Edits to a nanobody against a Bacteroidales PcfJ domain-containing protein

Target, a PcfJ domain-containing protein from Bacteroidales (possibly a single domain of it): GLKGKFFGLEFTDGTIVVRVLDSVKAYYDEGNALHHCVGQCEYYLKPNTLVFSARIEDKRVETVELSLETFKVLQSRGLCNKNTKYHKRIMNLVHKNIALIRKRMAA

Starting nanobody, numbered sequentially along the chain: DVQLVESGGGVVQPGGSLRLSCVASGYTSSISRMGWYRQAPGKEREKVAHIYTNGYTDYADSAKGRFTISRDESKNTVYLQMNSLRPEDTAAYYCRARATYYDSEYWGQGTLVTVSS

A model of the two together, with the target as the first chain:
């Protein structure tokens, strides 16, 4: 829907891969896997945020919510809403790629 | 739908160079990752290189130092510059695109590279 221009966003630092959630199913799968509510709470309907899945070797580590108004990360949470040891590294990876996100916003 | 068309293959002597191109068309905005794979006769298809949306690249060990993947977003094109080619690089080379939309993937039809004296 509203966030189709952000489809295809996928950033890596060689170990952590952060990729945009691109469908309602993706939100539910993410929430079910990490035991938080991004699907059930209908985050896909929030017009001013963008949500990513952070993974290592294709295993989910944290879910990242970014404000499209401020371009700041609102939260990044792992299993049961807890930060993982990769939390700072995930935050840094998203931060380093804000310009790419802003470019997609402007398109 | 995404369509991928490879070009640039051919016959080259050992030590030579080739540049492969892959032009993507269709719904390309959802592409998150592009790469090159190859398949030699009688062998399994193997990764050669990937390029991610943020420009990060990774390479199979066999390609490191000799091959370079790059992307020209204005032309929806990804390249593989292959230098110092060896007979074991002989294979069909395939472009692959992975999209975030429904986690889909697309393959080109391949371009043949033959390294022989």
């Amino acid at each position: 829907g509203l966030k189709g221009k952000f489809f295809g966003l996928e950033f890596t630092d060689g170990t952590i891969v952060v990729r945009v959630l691109d469908s309602v199913k993706a939100y539910y799968d993410e929430g079910n896997a990490l035991h938080h509510c991004v699907g059930q709470c209908e985050y896909y309907l929030k017009p001013n945020t963008l949500v990513f899945s952070a993974r290592i070797e294709d295993k989910r580590v944290e879910t990242v919510e970014l404000s499209l108004e401020t371009f700041k990360v609102l939260q990044s949470r792992g299993l049961c809403n807890k930060n993982t040891k990769y939390h700072k590294r995930i935050m840094n990876l998203v931060h380093k790629n804000i310009a790419l996100i802003r470019k997609r916003m402007a398109a | 739908d995404v369509q991928l068309v490879e070009s640039g293959g051919g016959v080259v002597q050992p030590g030579g160079s080739l540049r492969l191109s892959c032009v993507a068309s269709g719904y390309t905005s959802s592409i998150s990752r592009m790469g090159w794979y190859r398949q030699a006769p009688g062998k399994e298809r193997e990764k050669v290189a990937h390029i991610y949306t943020n420009g990060y690249t990774d390479y199979a060990d066999s390609a490191k130092g000799r091959f370079t993947i790059s992307r020209d977003e204005s032309k929806n094109t990804v390249y593989l510059q292959m230098n110092s080619l060896r007979p074991e690089d002989t294979a069909a080379y395939y472009c692959r695109a992975r999209a975030t939309y429904y986690d889909s993937e697309y393959w080109g039809q391949g371009t043949l590279v033959t390294v022989s004296s």

Nothing here was measured: every structure and every effect on binding is a computed prediction.

1. With the starting design as the incumbent, or best design so far, Y52L and Y56D lower predicted affinity. Both tyrosines are in CDR2: Y52 lies against target E10 and T12, and Y56 covers target T12, D13 and G14. The variant cannot be placed reliably on the target. Both aromatic surfaces are gone, and the new aspartate may be repelled by target D13. The starting design stays.

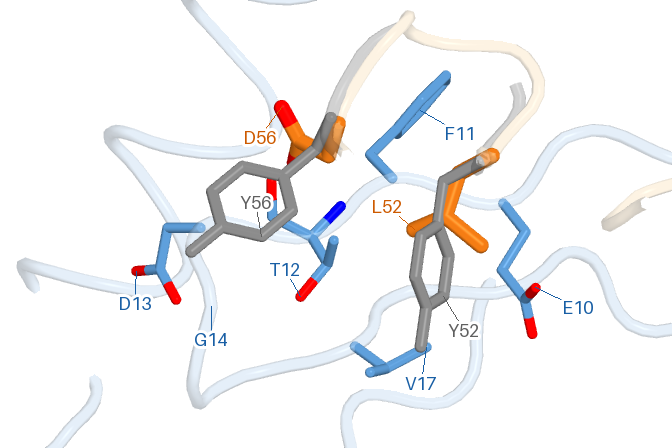
Y52L and Y56D laid onto the earlier pose near target E10, T12, D13 and G14, with old side chains gray, new ones orange and target residues blue. The close-ups each come from a single predicted structure, whose polar contacts are dashed; the text counts only contacts that most of the models share.

2. Against the incumbent, the Y27V and Y52L variant loses on predicted affinity. Y27, in CDR1, only grazes target F7, and the variant's binding position is uncertain. Y52L is common to both losses, suggesting that leucine cannot replace the flat ring over target E10 and T12, although it is never tested alone.

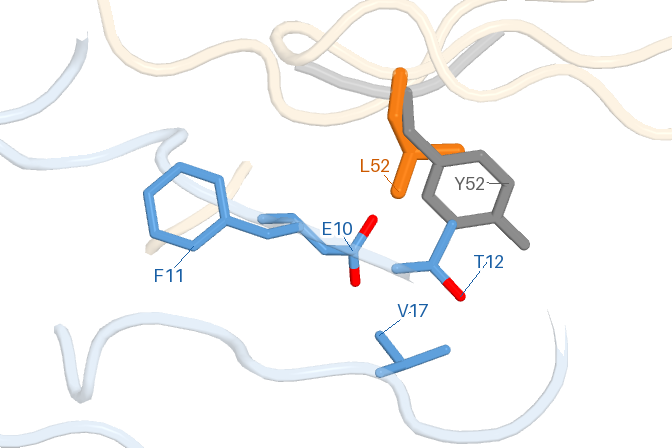
Y52L laid onto the earlier pose beside target E10, F11 and T12.

3. After A99Y and T100I, the binder is predicted to hold the target more loosely than the incumbent does. In CDR3, A99 brushes target R19, while T100 hydrogen-bonds to the backbone of target G8 and rests against G8, R19 and V20. No dependable pose emerges. Isoleucine cannot make that hydrogen bond, and the added tyrosine may crowd the loop.

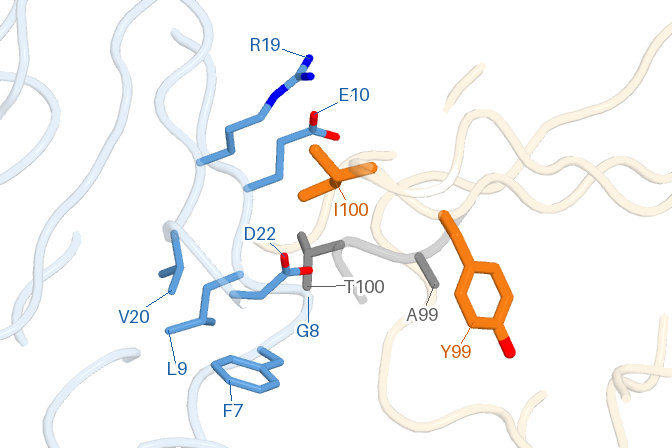
A99Y and T100I near target G8, R19 and V20.

4. With the incumbent as the baseline, S30G and R33S lower predicted affinity. In CDR1, S30 skims target F7 and G8, while R33 forms a salt bridge with target E10, despite lying near the like charge of target R19. The variant's placement is unresolved. Losing the salt bridge is a plausible cause, though glycine may also loosen the loop.

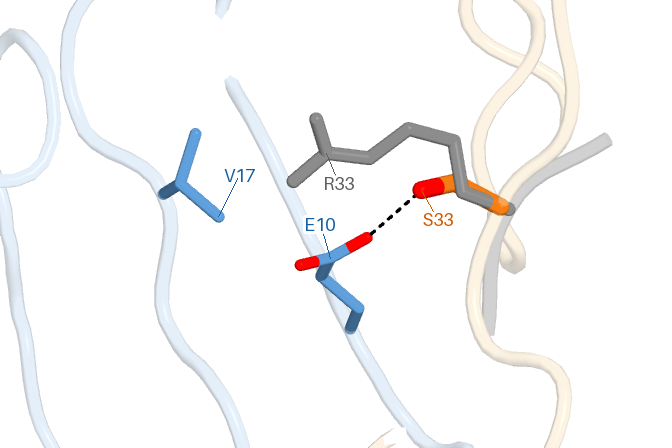
R33S near target E10 and V17.

5. Against the incumbent, the S30I and T53N variant wins on predicted affinity. I30 touches target F7 and G8 as lightly as serine did. In CDR2, T53 hydrogen-bonded to the backbone of target G8 and E10 and lay against L9, E10 and L100; N53 keeps only contact with E10 and a bond to its backbone. Binder T100 also stops resting on target G8. These sparser contacts do not explain the gain, and neither edit can be credited alone. Both are carried forward.

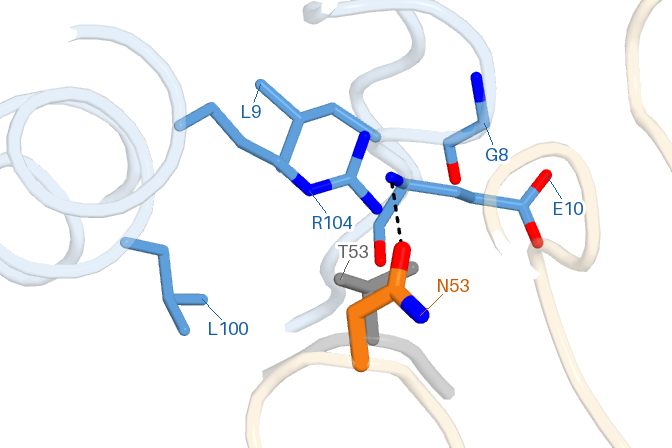
T53N beside target G8, L9, E10 and L100.

6. After Y52K and T100D, the binder is predicted to hold the target much more loosely than the incumbent does. In the new incumbent, T100 lies against target R19 and hydrogen-bonds to target D22. The variant has no trustworthy pose. Aspartate could pair with R19 but may be repelled by D22, and lysine at binder position 52 gives up the ring covering target E10 and T12.

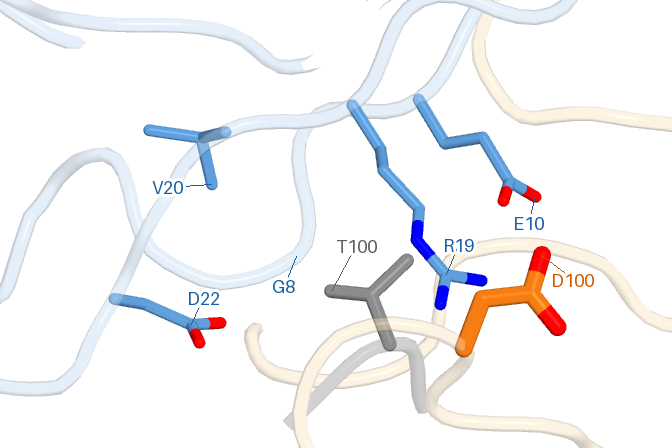
T100D laid onto the earlier pose near target R19, V20 and D22.

7. With the incumbent as the baseline, S29G and R33Y sharply lower predicted affinity. The backbone of S29, in CDR1, hydrogen-bonds to R104 on a target helix. Glycine could keep that bond in principle, whereas tyrosine cannot reproduce the salt bridge from R33 to target E10. The model cannot place this variant, and the lost charge is again a reasonable suspect.

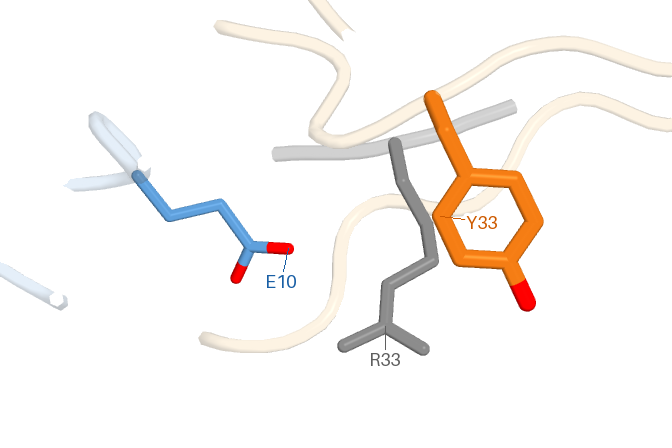
R33Y beside target E10.

8. Against the incumbent, the Y52G and N54R variant loses heavily on predicted affinity. N54, in CDR2, sits against target F11 and hydrogen-bonds to the backbone of target T12. The variant's binding mode is uncertain. Glycine removes the side chain at position 52 entirely, and arginine may be too long for a bond that asparagine makes at short range.

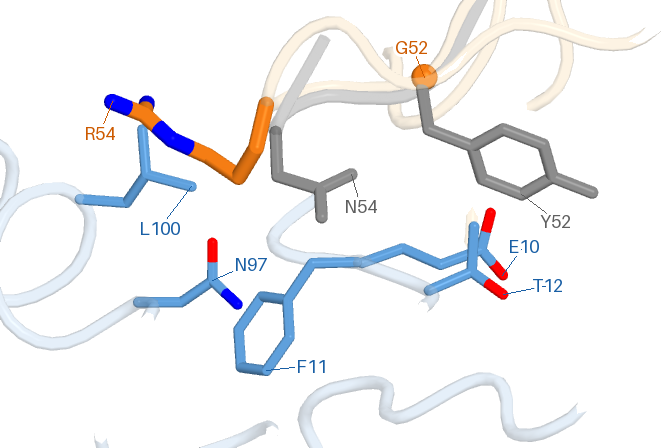
Y52G and N54R laid onto the earlier pose near target E10, F11 and T12.

9. After S32N and N53K, the binder is predicted to hold the target far more loosely than the incumbent does. S32, in CDR1, nestles against target G8 and E10, and N53 bonds to the backbone of that same glutamate. No reliable arrangement is found. Both replacements are larger, so they may prevent the loops from approaching the target backbone closely.

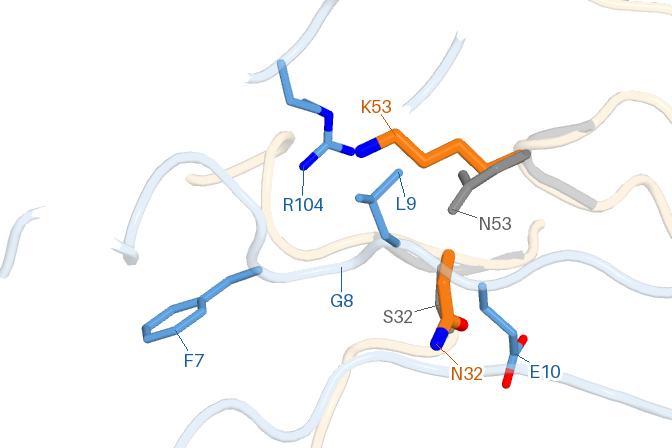
S32N and N53K laid onto the earlier pose near target G8, L9 and E10.

10. With the incumbent as the baseline, N54L and Y101S greatly lower predicted affinity. Leucine is close to asparagine in size but has no amide to bond with the backbone of target T12. In CDR3, serine removes the ring that Y101 lays against target D22. The pose is undetermined, and either loss could be responsible.

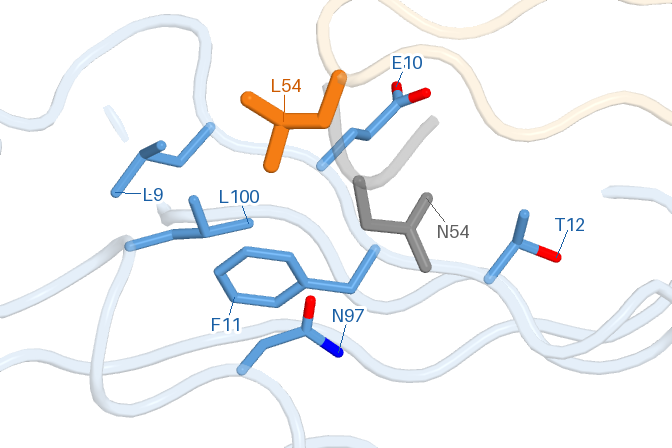
N54L near target F11, T12 and N97.

11. Against the incumbent, the Y27K and Y101R variant roughly ties on predicted affinity. Neither tyrosine nor lysine at position 27 engages the target consistently. R101 keeps the contact with target D22, adds one with target F7, and hydrogen-bonds to D22 through its own backbone. Binder T100, however, loses its bond to D22, so the changes may cancel. Neither edit is retained here.

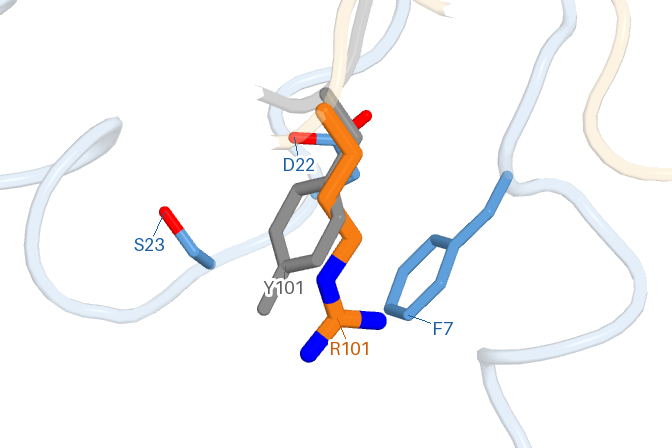
Y101R beside target F7, D22 and S23.

12. After T100H and Y101R, the binder is predicted to hold the target more tightly than the incumbent does. H100 still lies against target R19, and trades threonine's bond to D22 for hydrogen bonds to target E10 and R19. R101 contacts target F7 and D22 as in variant 11, and also bonds to the backbone of D22. Histidine can both donate and accept hydrogen bonds, which may suit a site between opposite charges. The earlier tie with Y101R points toward histidine or the combination, without isolating either. Both edits are carried forward.

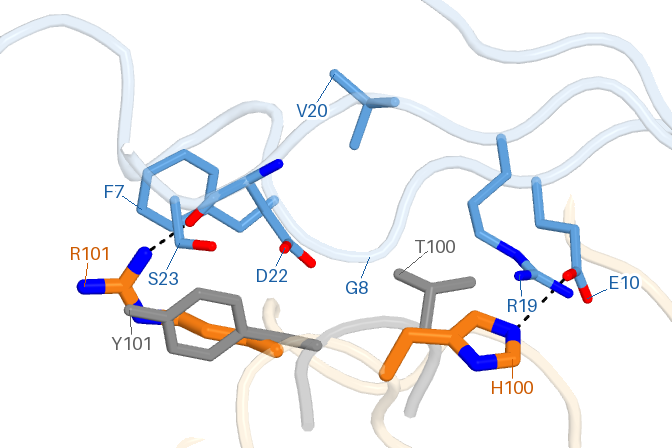
T100H and Y101R among target F7, E10, R19 and D22.

13. With the incumbent as the baseline, R33E and Y52R steeply lower predicted affinity. R33E turns the salt-bridge partner of target E10 into a like charge, while Y52R removes the neighbouring ring. The variant cannot be positioned with confidence. Any attraction of E33 to target R19, or of R52 to target E10, appears insufficient to compensate.

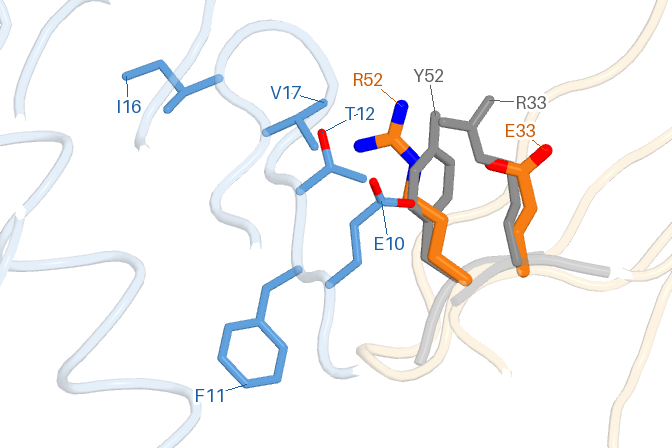
R33E and Y52R laid onto the earlier pose near target E10, T12 and V17.

14. Against the incumbent, the N54K and R101N variant loses by a wide margin on predicted affinity. N54 now contacts target N97 as well as F11, and still bonds to the backbone of T12. The variant's placement is unclear. Lysine may overfill this space between strand and helix, and asparagine at position 101 may be too short to span target F7 and D22.

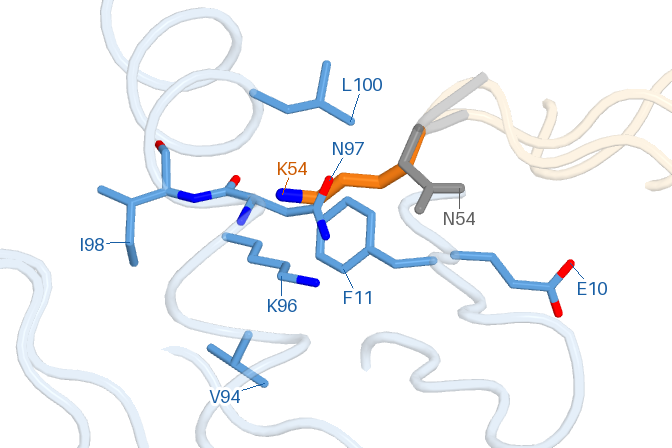
N54K laid onto the earlier pose near target F11, N97 and L100.

15. After N53F and N54D, the binder is predicted to hold the target much more loosely than the incumbent does. In the incumbent, N53 bonds to the backbone of target E10 through both main chain and side chain. No convincing pose results from the edits. Phenylalanine adds bulk and removes the polar group, while aspartate keeps the shape of N54 but loses its side-chain hydrogen-bond donor. Both could weaken the grip on the target strand.

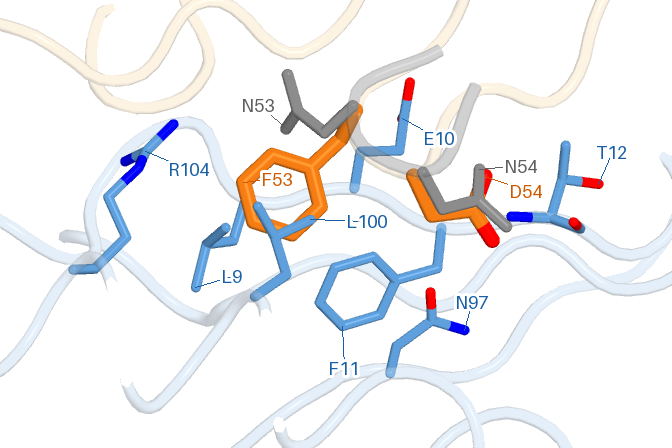
N53F and N54D laid onto the earlier pose along target E10, F11 and T12.

16. With the incumbent as the baseline, S32K and Y56F markedly lower predicted affinity. Phenylalanine preserves the ring that covers target T12, D13 and G14, dropping only the hydroxyl. Lysine is the more drastic change, putting a long chain where serine fits against target G8 and E10. Crowding there would agree with variant 9, but the pose is uncertain and Y56F cannot be cleared.

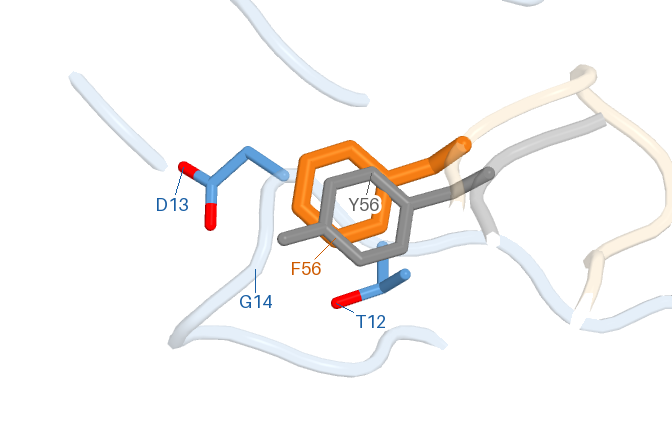
Y56F beside target T12, D13 and G14.

17. Against the incumbent, the Y52A and N54V variant loses substantially on predicted affinity. Alanine leaves little to cover target E10 and T12, and the side chain of valine cannot bond to the T12 backbone. The model again finds no dependable placement. The result fits a need for both the ring and the amide, without separating their contributions.

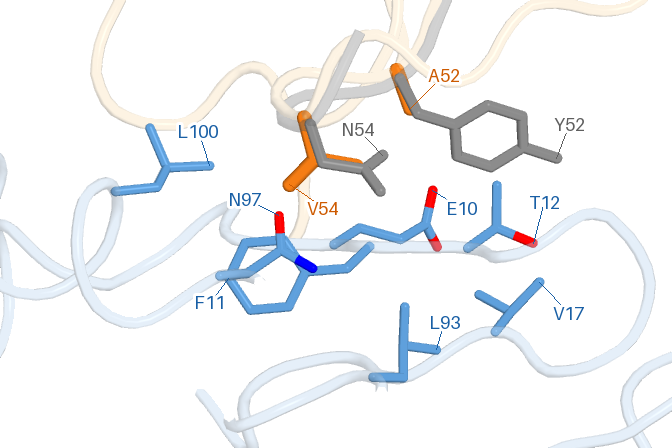
Y52A and N54V laid onto the earlier pose near target E10, F11, T12 and N97.

18. After R98Y and A99S, the binder is predicted to hold the target far more tightly than the incumbent does. Neither CDR3 position makes a lasting contact with the target before or after, so direct contacts do not explain the gain. Elsewhere, binder S32 goes from resting on target G8 to hydrogen-bonding with its backbone, and H100 gains contact with target G8 and L9. The edits may reshape CDR3. Removing R98, which lay near target R19 in the starting design, may also ease charge repulsion. Both edits are kept.

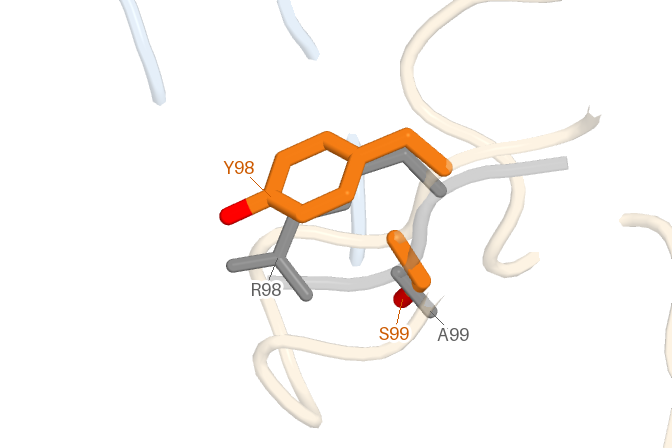
R98Y and A99S, with no target residue close enough to be drawn.

Variant 18 is the best design overall. It carries S30I, T53N, R98Y, A99S, T100H and Y101R, and its predicted affinity is far above that of the start, although the modelled interface is only moderately confident.

Final nanobody: DVQLVESGGGVVQPGGSLRLSCVASGYTSIISRMGWYRQAPGKEREKVAHIYNNGYTDYADSAKGRFTISRDESKNTVYLQMNSLRPEDTAAYYCRAYSHRYDSEYWGQGTLVTVSS

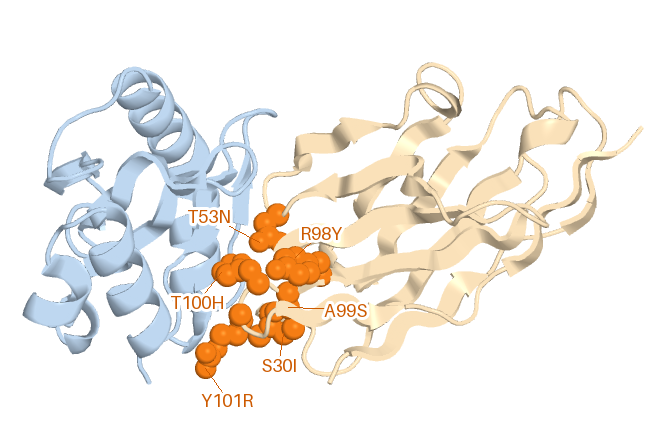
The final complex, with the target pale blue, the binder pale orange and side chains that differ from the start shown as orange spheres.

The predictions favor a binder that follows the target from F7 to G14 and hydrogen-bonds to its exposed backbone. On the binder, this means a small serine at 32 for target G8, arginine at 33 for target E10, and asparagines at 53 and 54 for the backbone of target E10 and T12. Tyrosines at 52 and 56 cover the stretch from target E10 to G14. At the target helix, the final model also has the binder's S29 backbone bonded to R104 and its framework E73 in a salt bridge with K103; E73 is never varied.

In CDR3, the predictions favor histidine at 100, which in the final model lies against target G8, L9 and R19 and bonds to D22 and the backbone of G8 and V20. They pair it with arginine at 101, reaching target F7 and D22, and with tyrosine and serine at 98 and 99, which appear to act indirectly.

The changes to avoid, by these predictions, are enlarging binder residue 32, removing the positive charge at 33, putting a long or bulky side chain at 53, replacing Y52 or N54, and placing an acid at 56 or 100, near the target's aspartates. Every variant changes two residues, so each of these preferences is an inference from paired edits.